Designing a minibinder against tagatose-6-phosphate kinase

The target is a tagatose-6-phosphate kinase from Bacillota, a bacterial enzyme of sugar breakdown.

Target sequence: MILTITLNPAIDISYYVNELKLDNVNRCDKYIKTAGGKGINVTKVLRNLNCNVMATGFLGGSSGEFIKNELKKRKVDLRFVDIAGETRNCIAIVSQQQQTEILESGPFITEKEETNFIETLKDNLDKYPIQVVTASGSIPKGLSSSYYTKLIKISNERGIKFLLDTSGIYLHKAIEASPYLIKPNISELEGFYGKKIDSLEKLINVMEELRVYNIQIIVVSLGKEGCIALCDNEVYKVTVPQIKLKNPVGSGDAMVAGMGKGIENKHSYEEILKIGSTCGTLNAMNEETGAINIKEFQDIYNKIKVEKIKRVSI

Starting binder, 64 residues: MTRAEILAESREFQREIRQFEFPGIDFGDYEPYDDLAGFDDADLLFIYHDLRRYVDRGEAAAAA

A model of the two together, with the target as the first chain:
Amino acid sequence: MILTITLNPAIDISYYVNELKLDNVNRCDKYIKTAGGKGINVTKVLRNLNCNVMATGFLGGSSGEFIKNELKKRKVDLRFVDIAGETRNCIAIVSQQQQTEILESGPFITEKEETNFIETLKDNLDKYPIQVVTASGSIPKGLSSSYYTKLIKISNERGIKFLLDTSGIYLHKAIEASPYLIKPNISELEGFYGKKIDSLEKLINVMEELRVYNIQIIVVSLGKEGCIALCDNEVYKVTVPQIKLKNPVGSGDAMVAGMGKGIENKHSYEEILKIGSTCGTLNAMNEETGAINIKEFQDIYNKIKVEKIKRVSI
Amino acid sequence: MTRAEILAESREFQREIRQFEFPGIDFGDYEPYDDLAGFDDADLLFIYHDLRRYVDRGEAAAAA
């Protein structure tokens, strides 16, 4: 069983207009409202893969109820903690050549709400056969910028593999807690390294330096060129097929979902990377964020190439 | 730099990052910080440099 954590979920609202008119009334006949947040996207992809998924985090108000209802339709086991604050909206106004966004900061999490979340998390990890925990996205107001450290420790104490997909300060502070998997981009690695990474050799060297944190899997996405991964003592190169790109947003979340499934099923590192890259590619072929067409899985899977390119000295 | 200068520039960087096109890669999944003023000086300075790296990479990609 996989448990997904989304600390700062959102309702994503897209309004489609020909041209946004400032200081004016804009009428819109096409609009889409979806349950959003990086961990919510992971959850959706896990359901597309027919995985048994339990979802947790913070939800509040009528916006929170919308997300619960959308996830119930997908047969997700809901373990969210109710909060007093309203779950945030993230608004995109899409025209032919422009996208304007209005991003709400989100609710404040109280100490009591945090305590309820930690107790709910521990109870579910102790009560159900959860082998993998994923945590994705930003940390809401009221929680420490190091909050993922606490969650990683709770999971590691139980021998549960923690997959962390966050960025910036949140990743920087959490890495010392030894998550099982991280998925940094090159900009984040340059932050750790303190220098520009402009070659494959430098990239691998920085990934090797991160081994001091006892992270079992480090995956760096290279977009259309696939990814580079350090798994235990082996460096892998993953090559993805050329595809008709529709929507790259959520491809990282889909990759986390695919790798989470592979880890739960105790697959080899090569297979874990192959499943993850298949899901990321399938998401990019889909118009909807955090969605894969499972009928296309085998075709893309057969085109993913995983090569072992270096063995790291101990 | 003063704290006020770091805040002002960090807010500008978050706007700039949204203007770049990152073709089919994780840069397009950037989520801005909700409340930059809520971080202490050390964390805010880290965030400033982190955001600047995104802007530098976005500018380099646009120039290519």
């Amino acid at each position: 069983m996989i448990l997904t954590i989304t600390l700062n979920p959102a309702i994503d609202i897209s309004y489609y207009v020909n041209e946004l008119k400032l200081d004016n009334v804009n009428r819109c006949d096409k609009y889409i409202k979806t349950a959003g947040g990086k961990g919510i996207n992971v959850t959706k992809v896990l359901r597309n893969l027919n995985c048994n998924v339990m979802a947790t985090g913070f939800l509040g108000g009528s916006s929170g109820e919308f997300i619960k209802n959308e996830l119930k339709k997908r047969k997700v086991d809901l373990r969210f903690v109710d909060i007093a604050g309203e779950t945030r909206n993230c608004i995109a106004i899409v025209s032919q050549q422009q996208q304007t966004e209005i991003l709400e900061s989100g609710p404040f999490i109280t100490e009591k709400e945090e305590t309820n979340f930690i107790e709910t998390l521990k109870d579910n990890l102790d009560k159900y056969p959860i082998q993998v925990v994923t945590a994705s996205g930003s940390i809401p107001k009221g929680l420490s910028s190091s909050y993922y450290t606490k969650l990683i420790k709770i999971s590691n104490e139980r021998g549960i593999k923690f997959l962390l997909d966050t960025s910036g300060i949140y990743l920087h502070k959490a890495i010392e807690a030894s998550p099982y998997l991280i998925k940094p981009n090159i900009s984040e690695l340059e932050g750790f390294y303190g220098k520009k990474i402009d070659s494959l050799e430098k990239l691998i060297n920085v990934m090797e330096e991160l081994r001091v944190y006892n992270i079992q899997i480090i995956v760096v996405s290279l977009g259309k060129e696939g990814c580079i991964a350090l798994c235990d003592n082996e460096v892998y190169k993953v090559t993805v097929p050329q595809i008709k790109l529709k929507n790259p947003v959520g491809s990282g979340d889909a990759m986390v979902a695919g790798m989470g499934k592979g880890i739960e099923n105790k697959h080899s590192y090569e297979e874990i990377l192959k499943i993850g890259s298949t899901c990321g590619t399938l998401n990019a072929m889909n118009e909807e964020t955090g969605a894969i067409n499972i009928k296309e899985f085998q075709d893309i899977y057969n085109k993913i190439k995983v090569e072992k390119i270096k063995r790291v000295s101990i | 730099m003063t704290r006020a200068e770091i805040l002002a520039e960090s807010r500008e960087f978050q706007r700039e990052i949204r203007q770049f096109e990152f073709p089919g890669i994780d840069f397009g999944d950037y989520e801005p910080y909700d409340d930059l003023a809520g971080f202490d000086d050390a964390d805010l300075l880290f965030i400033y440099h982190d955001l600047r790296r995104y802007v530098d990479r976005g500018e380099a990609a646009a120039a290519a």

The site combines helical surfaces around the target's Ile169, Tyr170 and Glu190 with loops carrying Arg88, Ser138 and Asn185 and a strand bearing Leu103. The binder meets it mainly through its second helix and a long connecting loop. Every structure and binding outcome here is computed, and none is measured. All replacements are in the binder, and each mutant is built on the best design so far, the current lead.

Would S10A be predicted to bind better or worse than the starting design? Neither; about the same. Neither serine nor alanine at this first-helix position makes lasting contact with the target. The binder's Ile25 gains a contact with the target's Asn185, to no evident benefit, and the replacement is not retained.

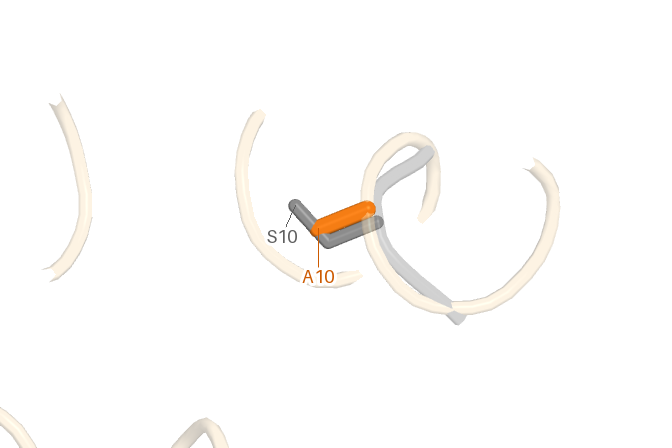
S10A, with no target residue near enough to draw; close-ups show old side chains in gray, new ones in orange and target residues in blue. Dashes in these pictures mark polar contacts in a single prediction; the discussion ignores those that don't recur across predictions.

What is the call on I25Y/E31D/P32D: keep, cut or indifferent? Cut; predicted binding worsens sharply, and the mutant cannot be placed reliably. In the lead's loop, Ile25 grazes the target's Gly223, Glu31 forms a salt bridge with Arg88 and a hydrogen bond with Ser138, and Pro32 rests against Leu103. The shorter Asp31 may not reach its partners, but no single replacement can be blamed.

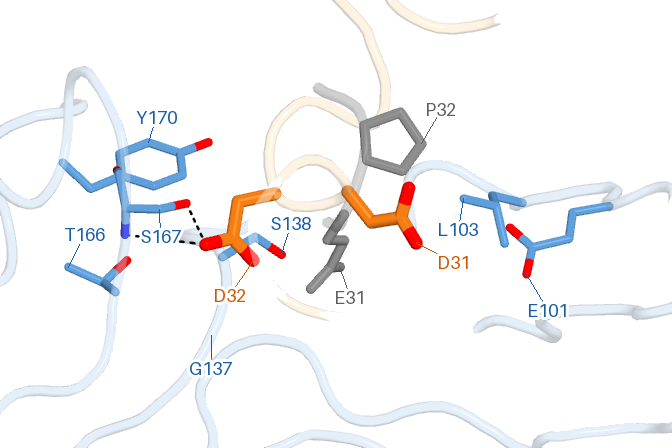
E31D and P32D, with target residues including Leu103, Gly137 and Ser138.

Would D35Q/R53K/R57I likely compromise the binder's hold? Yes, the predicted hold suffers badly, with no dependable binding mode. Loop residue Asp35 only brushes the target's Lys141, but the second helix's Arg53 and Arg57 both lie against Ser187 or Glu190. Arg53 hydrogen-bonds to the Ser187 backbone, and Arg57 forms a salt bridge with Glu190. Isoleucine cannot supply that charge, which is one possible cause.

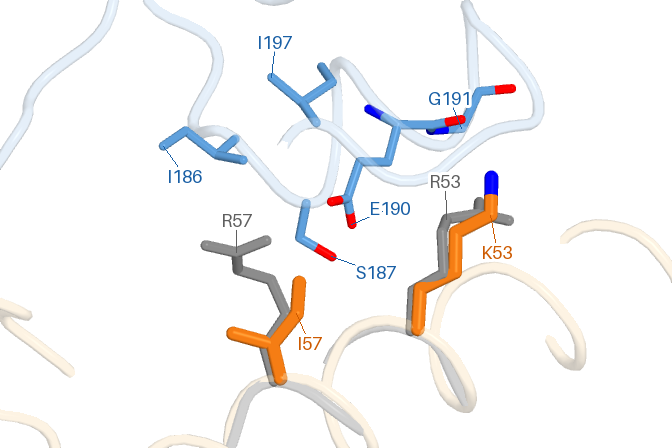
R53K and R57I, laid onto the lead's pose, near the target's Ile186, Ser187 and Glu190.

Is D29I/E31Y/F46R bad news for binding? Yes, very bad news in the prediction, which finds no convincing arrangement. The loop gives up Asp29, loosely near the target's Lys38, and Glu31, the partner of Arg88. In the second helix, Phe46 lies against the target's Ile169 and His172. A charged arginine seems ill suited to that largely nonpolar contact, though the lost acids could matter too.

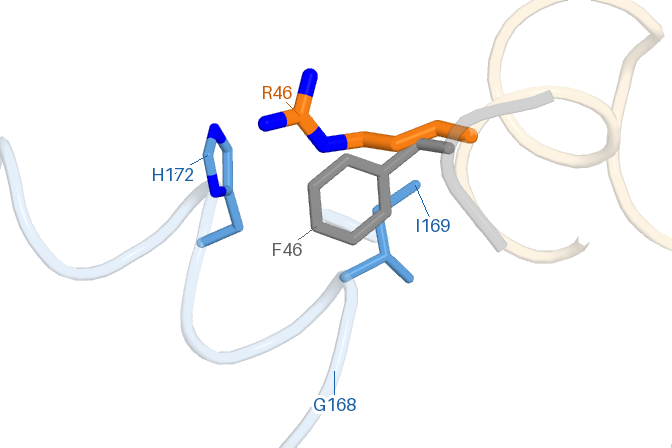
F46R beside the target's Gly168, Ile169 and His172.

In what direction, if any, would R53M move binding? None; predicted binding stays about level. Methionine gives up the hydrogen bond to the target's Ser187 and the contact with Gly191, but stays against Glu190 and reaches Lys195. Elsewhere, the binder's Asp29 pairs with Lys38, and Arg57 bonds to the Ile197 backbone. Position 53 apparently can do without its charge, but the lead keeps arginine.

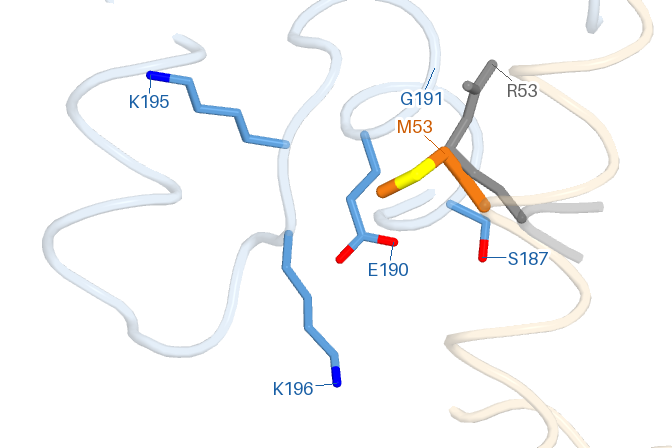
R53M near the target's Ser187, Glu190, Gly191 and Lys195.

Would I6V/F22R/H49N bind better or worse than the current lead? Better, by prediction, and it becomes the lead. Positions 6 and 49, in the first and second helices, stay clear of the target. Arg22, in the first helix, just reaches the target's Gln97 and Gln98, whereas phenylalanine had no lasting partner.

The clearer changes are in the loop. The Phe27 backbone now hydrogen-bonds to the target's Asn185, Asp29 forms a salt bridge with Lys183, and Asp34 forms one with Arg88, while Pro32 eases away from Leu103. Better seating of the loop may explain the gain, but the credit cannot be divided among the replacements.

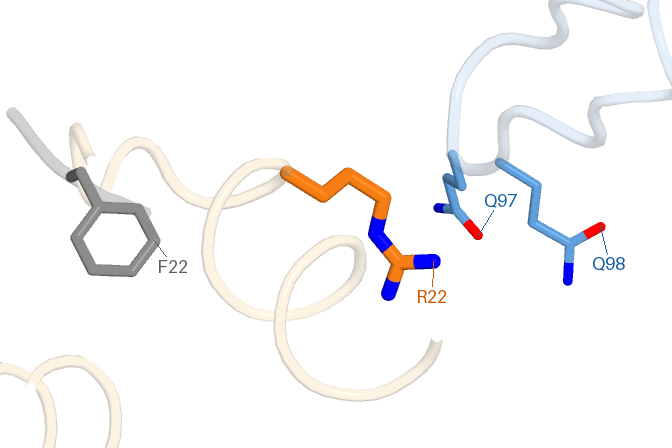
F22R near the target's Gln97 and Gln98, with the earlier binder laid onto the mutant's pose.

Should G28E/F46V/I47L be kept, cut or met with indifference? Cut; predicted binding falls steeply, and the mutant's placement is uncertain. Phe46 and Ile47 both cover the target's Ile169. Valine offers much less surface than phenylalanine, and leucine branches differently from isoleucine, so the fit may loosen. Glutamate could also crowd the loop where Gly28 skims the target's Asn185.

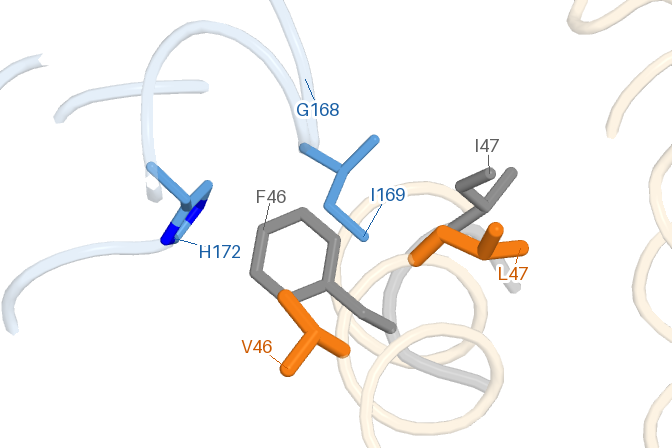
F46V and I47L by the target's Gly168, Ile169 and His172.

Would R53F likely weaken the hold on the target? Yes, the modelled hold weakens, and the lead stands. The ring retains arginine's contacts with the target's Glu190 and Gly191 and adds Gly194 and Lys195. However, the binder's Asp34 loses Asn8 and Arg88, Tyr54 trades its contact with Asn185 for one with Glu188, and Asp29 approaches the like-charged Asp253. Since methionine is tolerated in the starting design, the ring's rigid bulk seems a likelier cause than the lost charge.

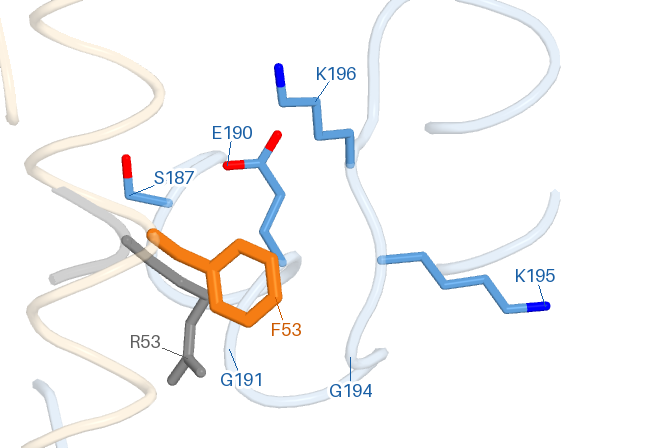
R53F with the target's Glu190, Gly191, Gly194 and Lys195.

Does D29Q/F39H/A60L spell trouble for binding? Yes, predicted binding is worse, so it is dropped. Neutral Gln29 exchanges the salt bridge with the target's Lys183 for a hydrogen bond to the Pro248 backbone. In the same loop, His39 keeps phenylalanine's contact with Tyr170 but loses Ile169. In the second helix, Leu60 lacks alanine's faint touch on Lys196. The binder's Phe27 also leaves Asn185 for Lys183, Val240 and Ser251. These new contacts apparently do not repay the losses.

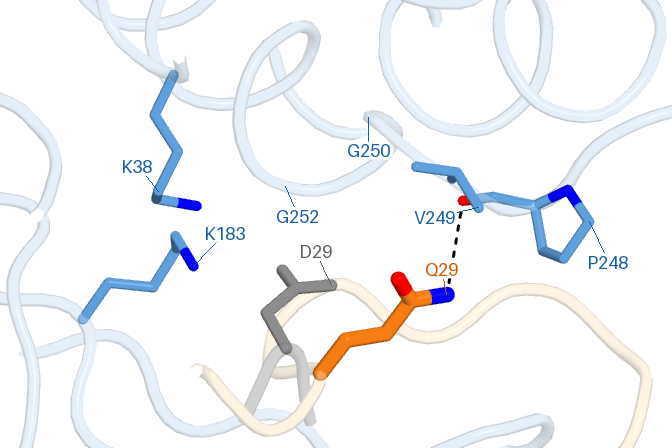
D29Q among target residues including Lys38, Lys183 and Pro248.

Which way, if at all, would D43I move binding? Far downward in the prediction, with no trustworthy pose remaining, so Asp43 stays. From the second helix, this aspartate hydrogen-bonds to the target's Ser145, forms a salt bridge with Lys173 and touches Ile169. Isoleucine could offer only the nonpolar contact. As this is a lone replacement, it strongly suggests that the polar interactions anchor the helix.

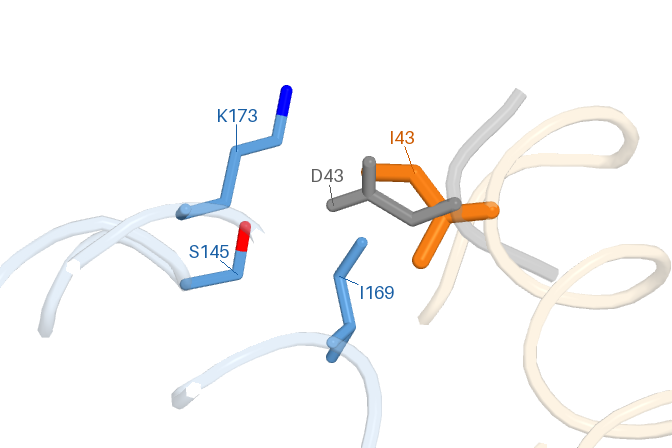
D43I beside the target's Ser145, Ile169 and Lys173.

Would F39Y bind better or worse than the current lead? Worse, the prediction says, and it is not adopted. Phe39 nestles against the target's Ile169 and Tyr170, whereas tyrosine makes a hydrogen bond to Tyr170 instead. The binder's Tyr33 also loses Tyr170, and Asp34 loses Asn8. The added hydroxyl seems to disturb a snug cluster, consistent with the earlier mutant carrying polar His39.

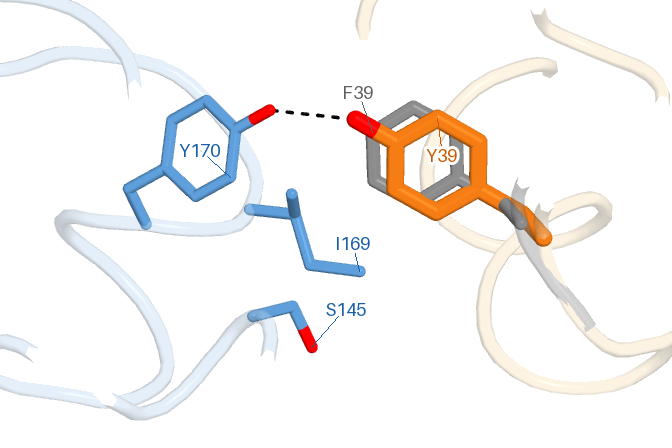
F39Y near the target's Ser145, Ile169 and Tyr170.

Keep, cut or indifferent on P32A/Y33M/I47V? Cut; predicted binding worsens greatly, and the binder shifts on the target. Tyr33 hydrogen-bonds to the target's Ile169 backbone and lies against Ile169 and Tyr170, but methionine merely grazes Leu103. Ala32 loses proline's light contact with Leu103, while Val47 still meets Ile169. The loop's links to Asn185, Lys183 and Asn8 vanish, and contacts appear at Gln99 and Ala92. Losing Tyr33 is a plausible cause, though it is not tested alone.

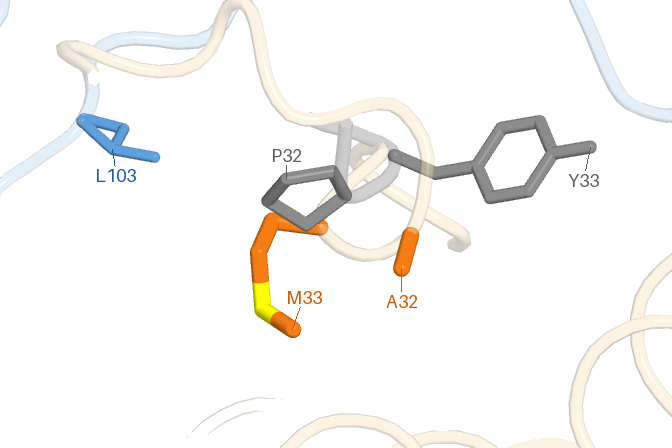
P32A and Y33M near the target's Leu103, with the earlier binder laid onto the mutant's pose.

Is F27H likely to compromise the hold? Yes, the predicted hold slackens, so phenylalanine remains. The backbone hydrogen bond from position 27 to the target's Asn185 disappears, as does the one from the binder's Tyr54, although Pro23 gains a contact with Gln99. Histidine has the same backbone atoms, so the effect is presumably indirect: the nonpolar ring may help shape the loop.

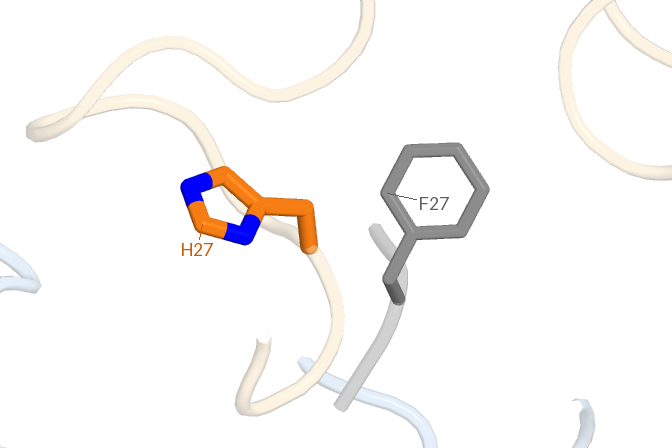
F27H, with the earlier binder laid onto the mutant's pose and no target residue near enough to draw.

Would F27M/G28H/I47Y be bad news for binding? Yes, the predicted loss is severe, and no credible pose emerges. The mutant alters both loop residues beside the target's Asn185, removing Phe27's ring and Gly28's flexibility. It also puts a bulky tyrosine where Ile47 meets Ile169. Any of these could spoil the fit.

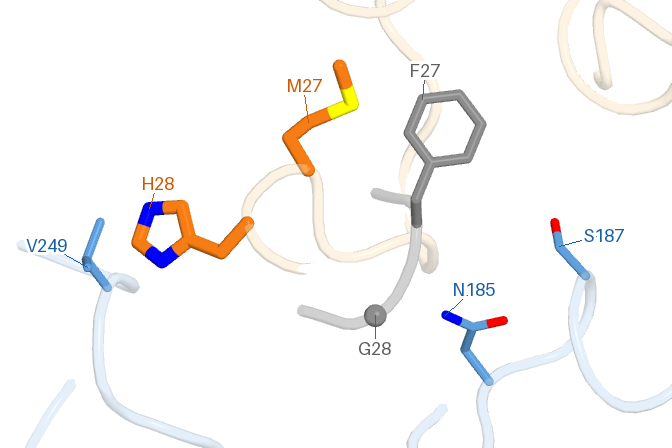
F27M and G28H, laid onto the lead's pose, near the target's Asn185, Ser187 and Val249.

In which direction, if any, does P32E move binding? Upward, according to the prediction, and this mutant becomes the lead. Glutamate, like proline, only brushes the target's Leu103, so its contacts do not explain the gain. Removing proline's constraint may let the loop settle, but that is conjecture, and the earlier mutants carrying Asp32 or Ala32 fare poorly, albeit with other replacements.

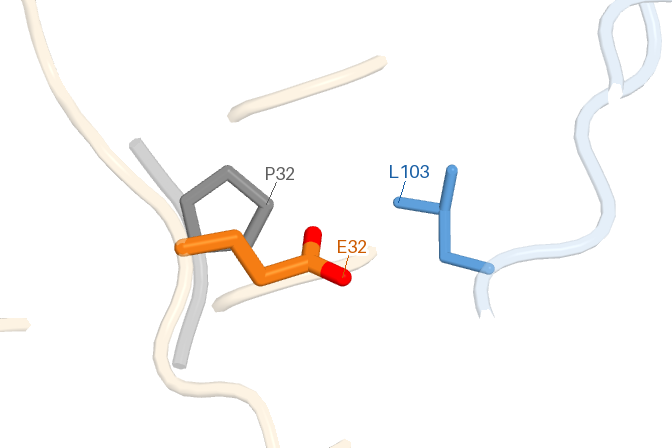
P32E beside the target's Leu103.

Would R53F, now made on the lead carrying Glu32, bind better or worse? Much worse, as modelled, so arginine stays. The ring again extends the contact with the target's Glu190 and Gly191 to Gly194 and Lys195. Meanwhile, the Gly28 backbone loses its hydrogen bond to Asn185, and Asp34 again loses Asn8. In both backgrounds, phenylalanine here appears to unsettle the loop.

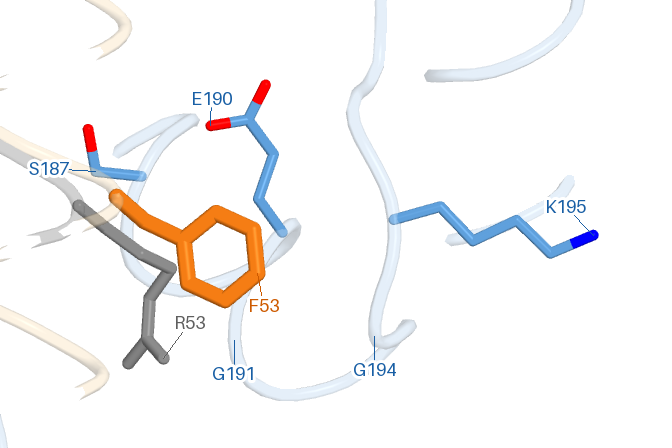
R53F with the target's Ser187, Glu190, Gly191, Gly194 and Lys195.

The best design overall carries I6V/F22R/P32E/H49N. It is predicted to bind far better than the start, with a confidently modelled interface in which Arg22 bonds to the target's Gln99 backbone and pairs with Glu101.

Final sequence: MTRAEVLAESREFQREIRQFERPGIDFGDYEEYDDLAGFDDADLLFIYNDLRRYVDRGEAAAAA

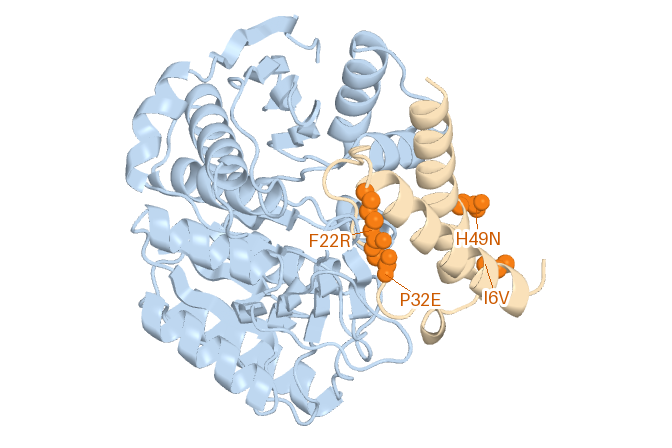
The final complex, with the target pale blue, the binder pale orange and side chains that differ from the start as orange spheres.

For this target, the predictions favor covering Ile169 and Tyr170 with the binder's Tyr33, Phe39, Phe46 and Ile47, next to an acidic Asp43 that engages Ser145 and Lys173. They favor a loop whose Phe27 and Gly28 present their backbone to Asn185, with Asp29 facing Lys183, Glu31 at Ser138, Asp34 facing Arg88, and glutamate rather than proline at 32. Near Ser187 and Glu190, they favor Tyr54, a positive Arg57 and a flexible chain such as arginine or methionine at 53.

The evidence is firmest at positions 27, 32, 39, 43 and 53, where replacements are tested alone. It argues against histidine at 27, a hydroxyl on the ring at 39, a nonpolar residue at 43 and phenylalanine at 53, and against accepting new contacts at the cost of the loop's existing polar links.